# Minibinder design against a Marispirochaeta glutaredoxin domain-containing protein

The target was a glutaredoxin domain-containing protein from Marispirochaeta.

Target sequence: MKADYTKPEGGLETPELTLYGLSFCDHCREAKELLESMGLSFRYLQVDRLPKKEIVRIKRKIEPAGGKSIVYPVLKTDNDFLYGFDQTIWQQKLRQAAEVR

Starting binder: SEEEIEEQISSLRNLTDNERLIKKVRKFLEESGDPNAFQGLLNEAYNRGLGDPKVRKRFEKVFGKDDAEEILEKLAELQ

The two are predicted to dock like this:
Amino acid sequence: MKADYTKPEGGLETPELTLYGLSFCDHCREAKELLESMGLSFRYLQVDRLPKKEIVRIKRKIEPAGGKSIVYPVLKTDNDFLYGFDQTIWQQKLRQAAEVR
Amino acid sequence: SEEEIEEQISSLRNLTDNERLIKKVRKFLEESGDPNAFQGLLNEAYNRGLGDPKVRKRFEKVFGKDDAEEILEKLAELQ
């Protein structure tokens, strides 16, 4: 008789959000403020304050396709990246994601 | 204020160990009359593009050619 088995964790999942920014970047501050104003949970990483090894690792994780330079801030959602802050676009995409049942 | 200057110097120390450059940035902040002048300079450089000739000229005028090249290189490494 099979007495053990592994089953997926059942439960409500919220989007896991990570905001990548630079400490001197005004648009990064604006993005952080938008996420806070919408009441969203997120990680915030200031890439320029990470150790050099971590900067290299993070850049490879978040770099856009085609070898383009990273435009900060970068918002990582579950399955997508947004590059460069635009309040209207970010607000719309985040509101749509939050309102999907 | 001195606290605002020290915050910018702390951020710069994460990017470089060049004490000559760090001293030049501190002097720039002290002489500018704007305690956020260095952060503003970095923000402008990023927004215009690190390869923009006007950005390079401004950094060279403030920091000299070699130190300007170093800080711009460190900024480019973030992108």

All structures and binding outcomes here are predictions, with no measured affinities behind them.

## Mutant 1

With methionine in place of the binder's Leu42, phenylalanine in place of Tyr46 and histidine in place of Asn47, predicted affinity fell below that of the starting design. Met42 and Phe46 preserved the packing on the target's Phe24, and Phe46 also that on Leu22. However, position 47 lost its faint contact with target His27, and binder Asn43 stopped packing against target Asp26. No single mutation could be blamed.

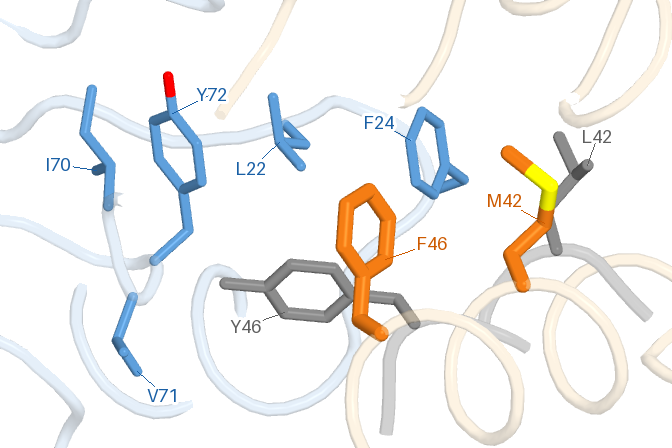
Phenylalanine in place of Tyr46 and methionine in place of Leu42 near target Leu22, Phe24 and Tyr72, with old side chains gray, new ones orange and target residues blue. Only one of the repeated predictions is pictured each time, with dashes for its possible hydrogen bonds; only those that persist from model to model count as bonds in the text.

## Mutant 2

Glycine in place of Asn47 was strongly disfavored by the calculation. The asparagine had only grazed target His27, and glycine made no stable contact. Binder Asn14 also lost a hydrogen bond to the target's Leu50 backbone. Glycine's flexibility may have loosened the binder's third helix.

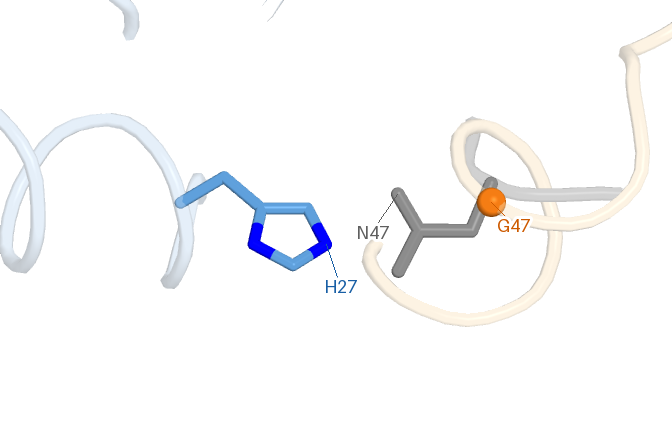
Glycine in place of Asn47, with target His27.

## Mutant 3

Tyrosines in place of Asn14, Leu42 and Asn43 scored far below the current lead, and no reliable binding pose emerged. Asn14 had hydrogen-bonded to the target backbone at Asp48 and Leu50, Leu42 had rested on target Phe24, and Asn43 had bonded to target Asp26. The bulky rings may not have fitted these close contacts.

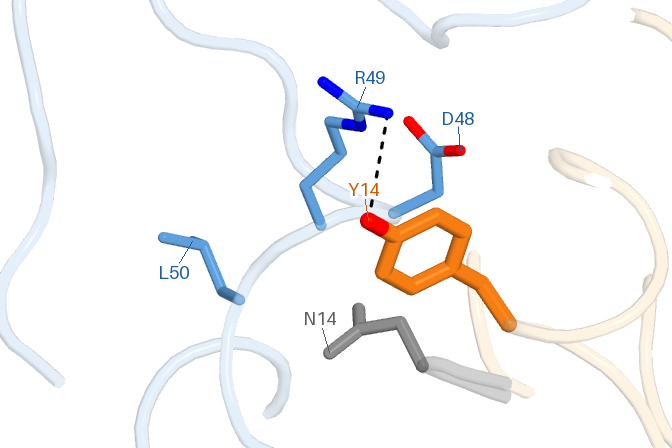
Tyrosine in place of Asn14, with target Asp48, Arg49 and Leu50.

## Mutant 4

Alanine in place of Ser11, leucine in place of Lys74 and proline in place of Leu78 were predicted to diminish binding sharply. The model could not place this binder with confidence. Leu78 had nestled against the target's Leu22, Phe24, Asp48 and Ile55, so helix-breaking proline was a plausible culprit, though not an isolated one. The mutations also removed Ser11's hydroxyl and a positive charge near target Lys52.

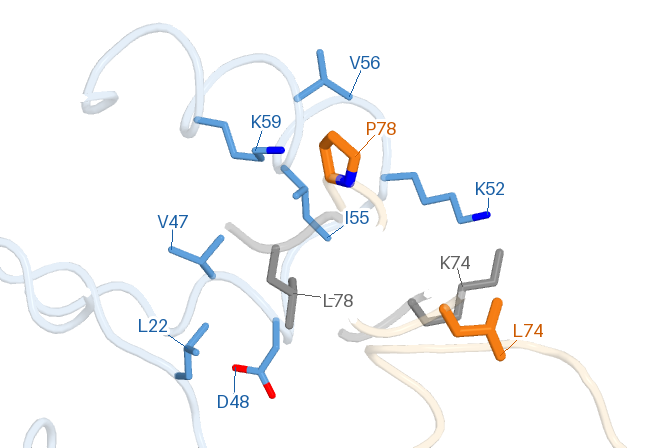
Proline in place of Leu78 and leucine in place of Lys74, laid onto the earlier pose near target Leu22, Lys52 and Ile55.

## Mutant 5

Tyrosine in place of Leu15, with glutamates in place of Asn43 and Lys74, lowered predicted affinity. Glu74 turned a likely repulsion from target Lys52 into a salt bridge, while Tyr15 only brushed the target. Glu43, however, gave up the hydrogen bonds to target Asp26 and set a negative charge beside it, and binder Asn14 lost its bonds to the target backbone. These costs apparently outweighed the new bridge.

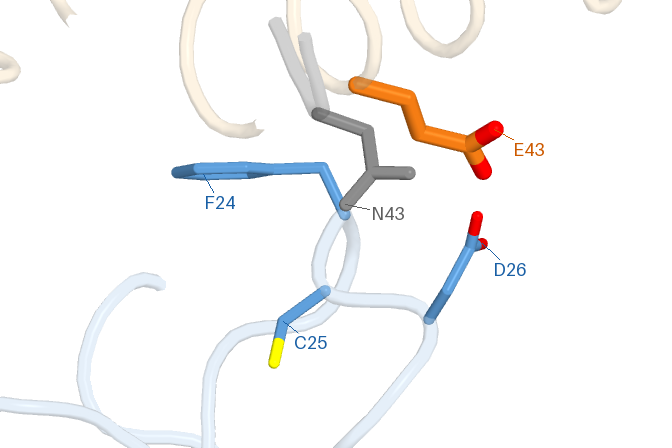
Glutamate in place of Asn43, with target Phe24, Cys25 and Asp26.

## Mutant 6

Tyrosine in place of Gln39, arginine in place of Asn47 and lysine in place of Arg48 were predicted to boost binding, and this mutant became the current lead. Tyr39 retained the packing on target Phe24 and added packing and a hydrogen bond with target Ser23. The long, positive Arg47 formed a salt bridge with target Asp26 and a hydrogen bond with His27. Position 48 made no lasting contact before or after, and binder Gln79 lost one bond to target Ile70. Tyr39 and Arg47 were the likelier contributors, but neither was introduced alone.

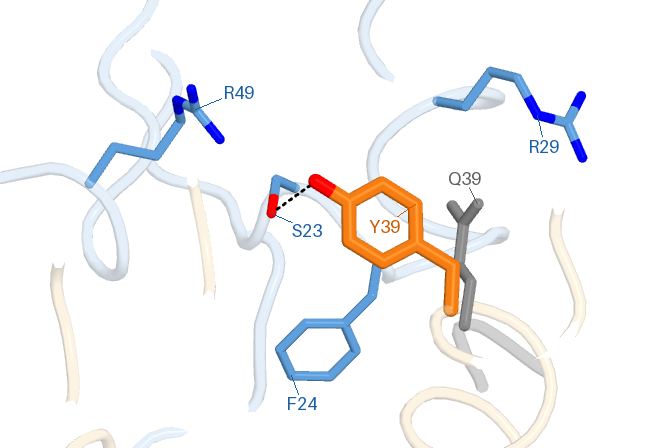
Tyrosine in place of Gln39, with target Ser23, Phe24 and Arg49.

## Mutant 7

Predicted affinity fell with aspartate in place of Tyr46. The tyrosine had lain against the target's Leu22, Phe24 and Tyr72 and hydrogen-bonded to the Tyr72 backbone. Aspartate reached only Phe24, and binder Arg47 lost its salt bridge. A short, charged side chain probably suited this hydrophobic patch poorly.

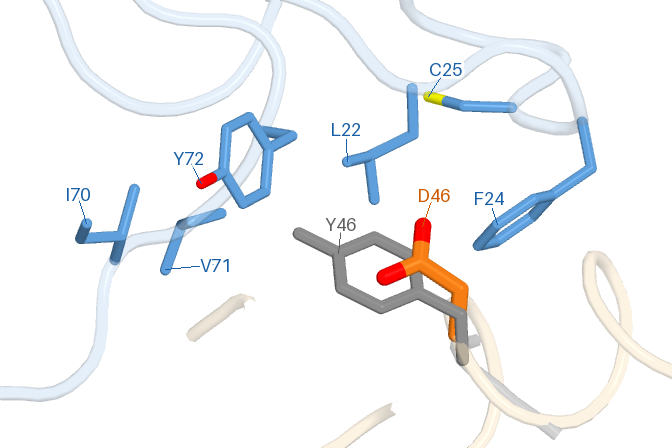
Aspartate in place of Tyr46, with target Leu22, Phe24 and Tyr72.

## Mutant 8

Threonine in place of Asn43 scored far below the current lead. Asparagine had hydrogen-bonded to both the side chain and backbone of target Asp26, whereas the shorter, branched threonine made only glancing contact. Binder Asn14 and Tyr39 also lost contacts, suggesting that Asn43 helped seat the whole interface.

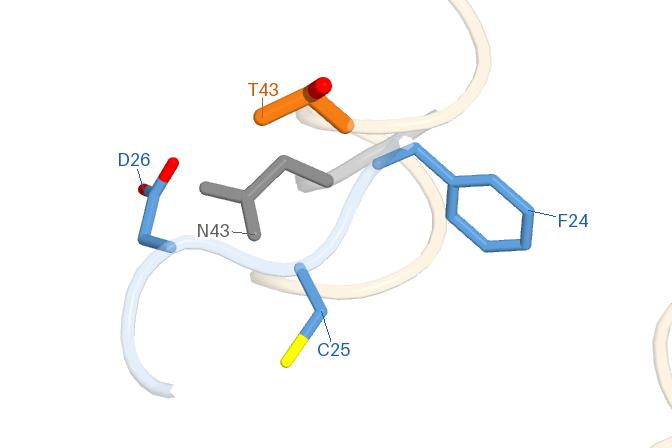
Threonine in place of Asn43, with target Phe24, Cys25 and Asp26.

## Mutant 9

With glycine in place of Ser11, predicted affinity rose, and the mutation was carried into the current lead. Serine's hydrogen bonds to target Ser23 and Asp48 gave way to a light touch on Arg49, while binder Tyr39 gained a hydrogen bond to that arginine. Removing the side chain may have let the binder's first helix settle better against the target.

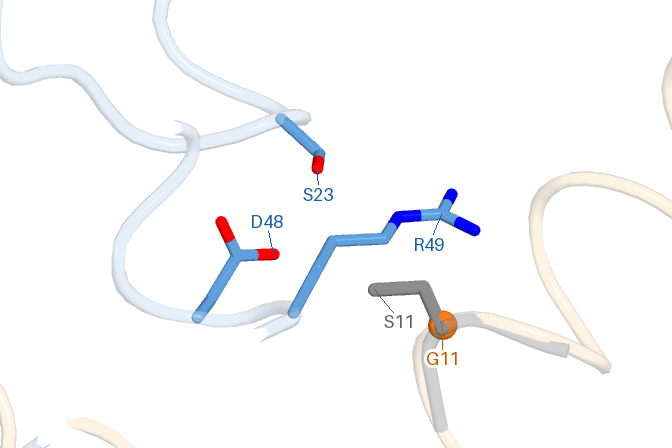
Glycine in place of Ser11, with target Ser23, Asp48 and Arg49.

## Mutant 10

The calculation strongly disfavored tyrosine in place of Asn36, aspartate in place of Asn43 and alanine in place of Val62. Positions 36 and 62 had no stable target contacts in either form. Asp43 kept only the bond to the backbone of target Asp26, whose carboxylate probably repelled it. Salt bridges from binder Glu7 to target Arg49 and from binder Arg47 to Asp26 also disappeared.

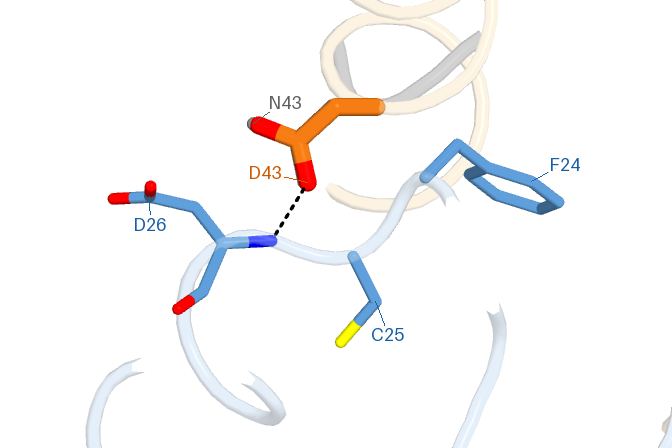
Aspartate in place of Asn43, with target Phe24, Cys25 and Asp26.

## Mutant 11

Glutamates in place of Tyr46 and Leu78, with methionine in place of Leu75, sent predicted affinity down steeply. No dependable pose remained. The original residues had together covered the target's Leu22, Phe24, Ile55 and Tyr72, and burying two carboxylates on that nonpolar surface was probably costly.

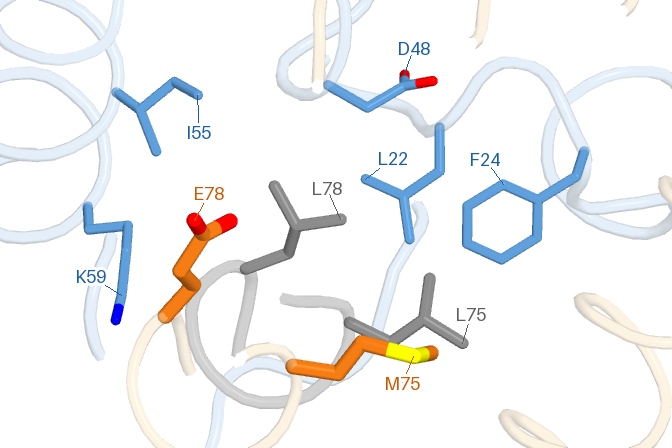
Glutamate in place of Leu78 and methionine in place of Leu75, laid onto the earlier pose near target Leu22, Phe24 and Ile55.

## Mutant 12

Histidine in place of Tyr39 scored below the current lead. The smaller ring still packed on target Ser23 and Phe24 but lost the hydrogen bond to Arg49, which binder Ser10 picked up. Binder Leu78 also slipped off Phe24. Tyrosine's longer reach seemed to matter.

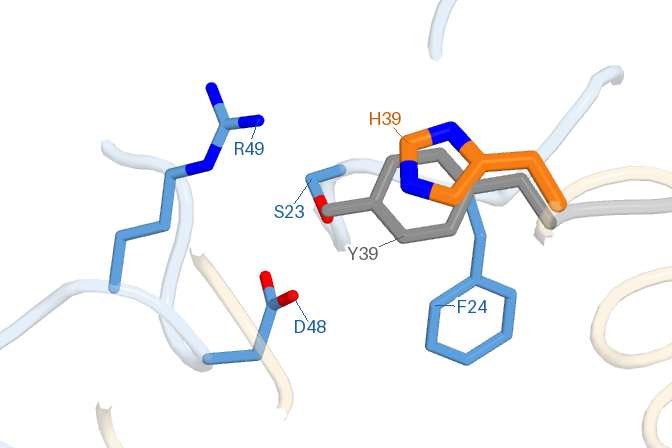
Histidine in place of Tyr39, with target Ser23, Phe24 and Arg49.

## Mutant 13

Methionine in place of Asn43 was predicted to diminish binding greatly. It still packed against target Asp26 but formed neither hydrogen bond. With no other contacts lost, this pointed to the amide's polar bonding as the important feature.

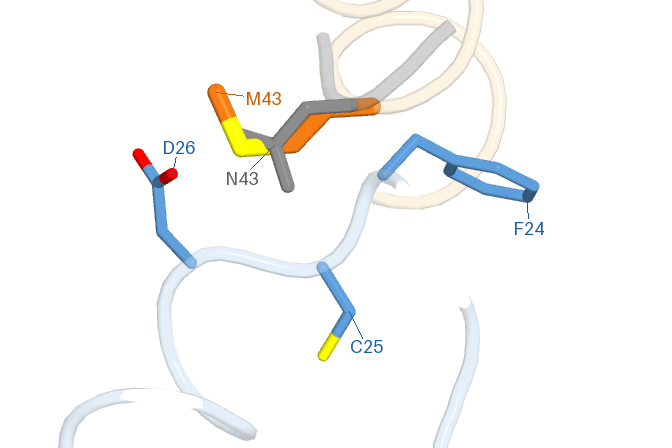
Methionine in place of Asn43, with target Phe24, Cys25 and Asp26.

## Mutant 14

Valine in place of Gln8 was disfavored by the calculation. Neither residue held a contact with the target, yet binder Glu7 lost its backbone bond to target Arg49 and binder Tyr46 left target Leu22. The effect was presumably indirect, perhaps reflecting valine's poor fit in helices.

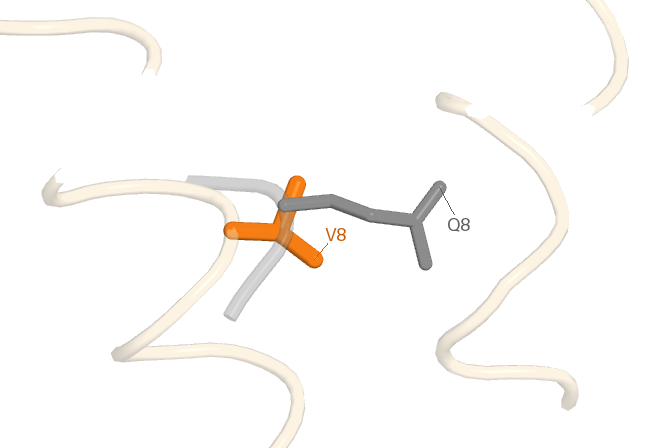
Valine in place of Gln8, with no target residue near enough to draw.

## Mutant 15

Methionine in place of Tyr46 left predicted affinity about level, and the current lead was retained. Packing on target Phe24 replaced the contacts with Leu22 and Tyr72, including the backbone hydrogen bond. Given the result with aspartate, nonpolar bulk appeared more important here than that bond.

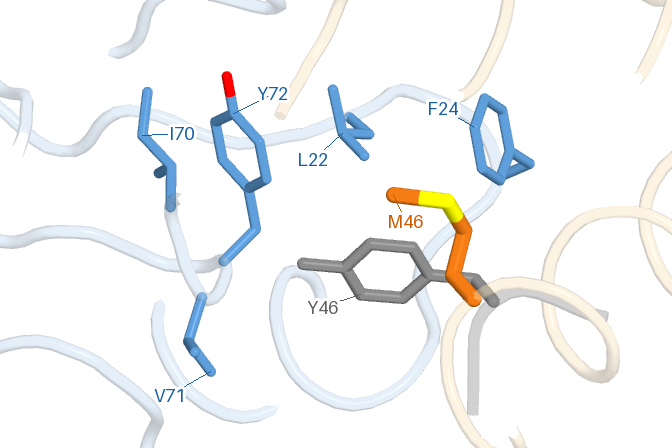
Methionine in place of Tyr46, with target Leu22, Phe24 and Tyr72.

## Mutant 16

Alanine in place of Gly40 scored about the same as the current lead and was not kept. Neither residue engaged the target steadily, and the extra methyl group seemed simply to be tolerated.

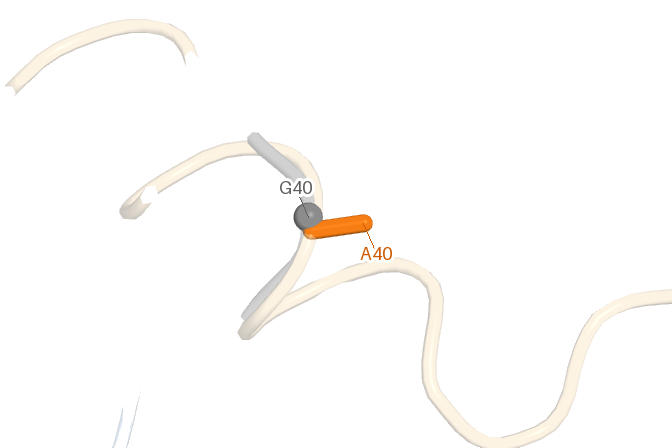
Alanine in place of Gly40, with no target residue near enough to draw.

## Mutant 17

With tyrosine in place of Asn14, lysine in place of Leu42 and serine in place of Asn43, predicted affinity fell sharply. The model found no trustworthy pose. The mutations removed the amides bonding to the target's Asp48–Leu50 backbone and Asp26, and put a charge where leucine had met target Phe24. Any of the three could have contributed.

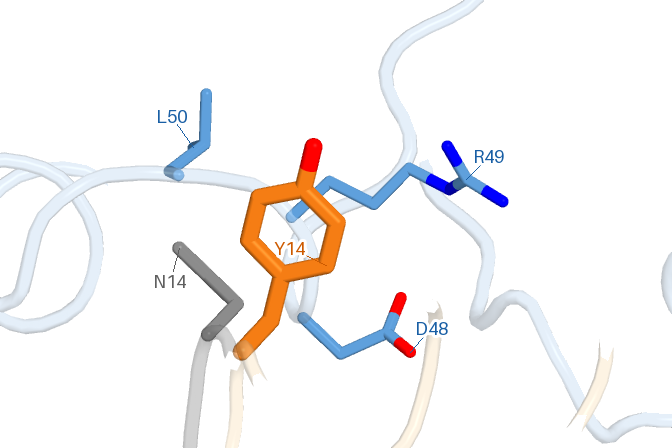
Tyrosine in place of Asn14, with target Asp48, Arg49 and Leu50.

## The final design

Mutant 9 was best overall, scoring far above the start with a confidently predicted interface. It carried Gly11, Tyr39, Arg47 and Lys48.

Final binder: SEEEIEEQISGLRNLTDNERLIKKVRKFLEESGDPNAFYGLLNEAYRKGLGDPKVRKRFEKVFGKDDAEEILEKLAELQ

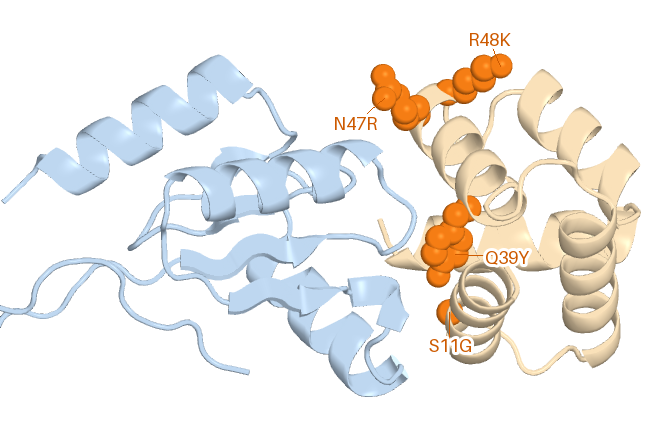
The final complex, with the target pale blue, the binder pale orange and side chains that differ from the start as orange spheres.

## What the predictions favored

The predictions favored nonpolar cover over the target's Leu22, Phe24, Ile55 and Tyr72, supplied by binder Leu42, Leu75, Leu78 and tyrosine or methionine at 46. At target Asp26, they preferred binder Asn43, since every mutant replacing it scored lower, with Arg47 adding a salt bridge.

Around target Arg49, the favored arrangement was tyrosine at binder position 39, glycine at 11, a salt bridge from Glu7, and Asn14 bonding to the target backbone. Asn14 and the three leucines were changed only in combinations, so their individual importance remained less certain.

The calculations argued against charges on the hydrophobic patch, acidic residues facing target Asp26, glycine at binder position 47, valine at 8 and, more tentatively, tyrosine at 14 or proline at 78.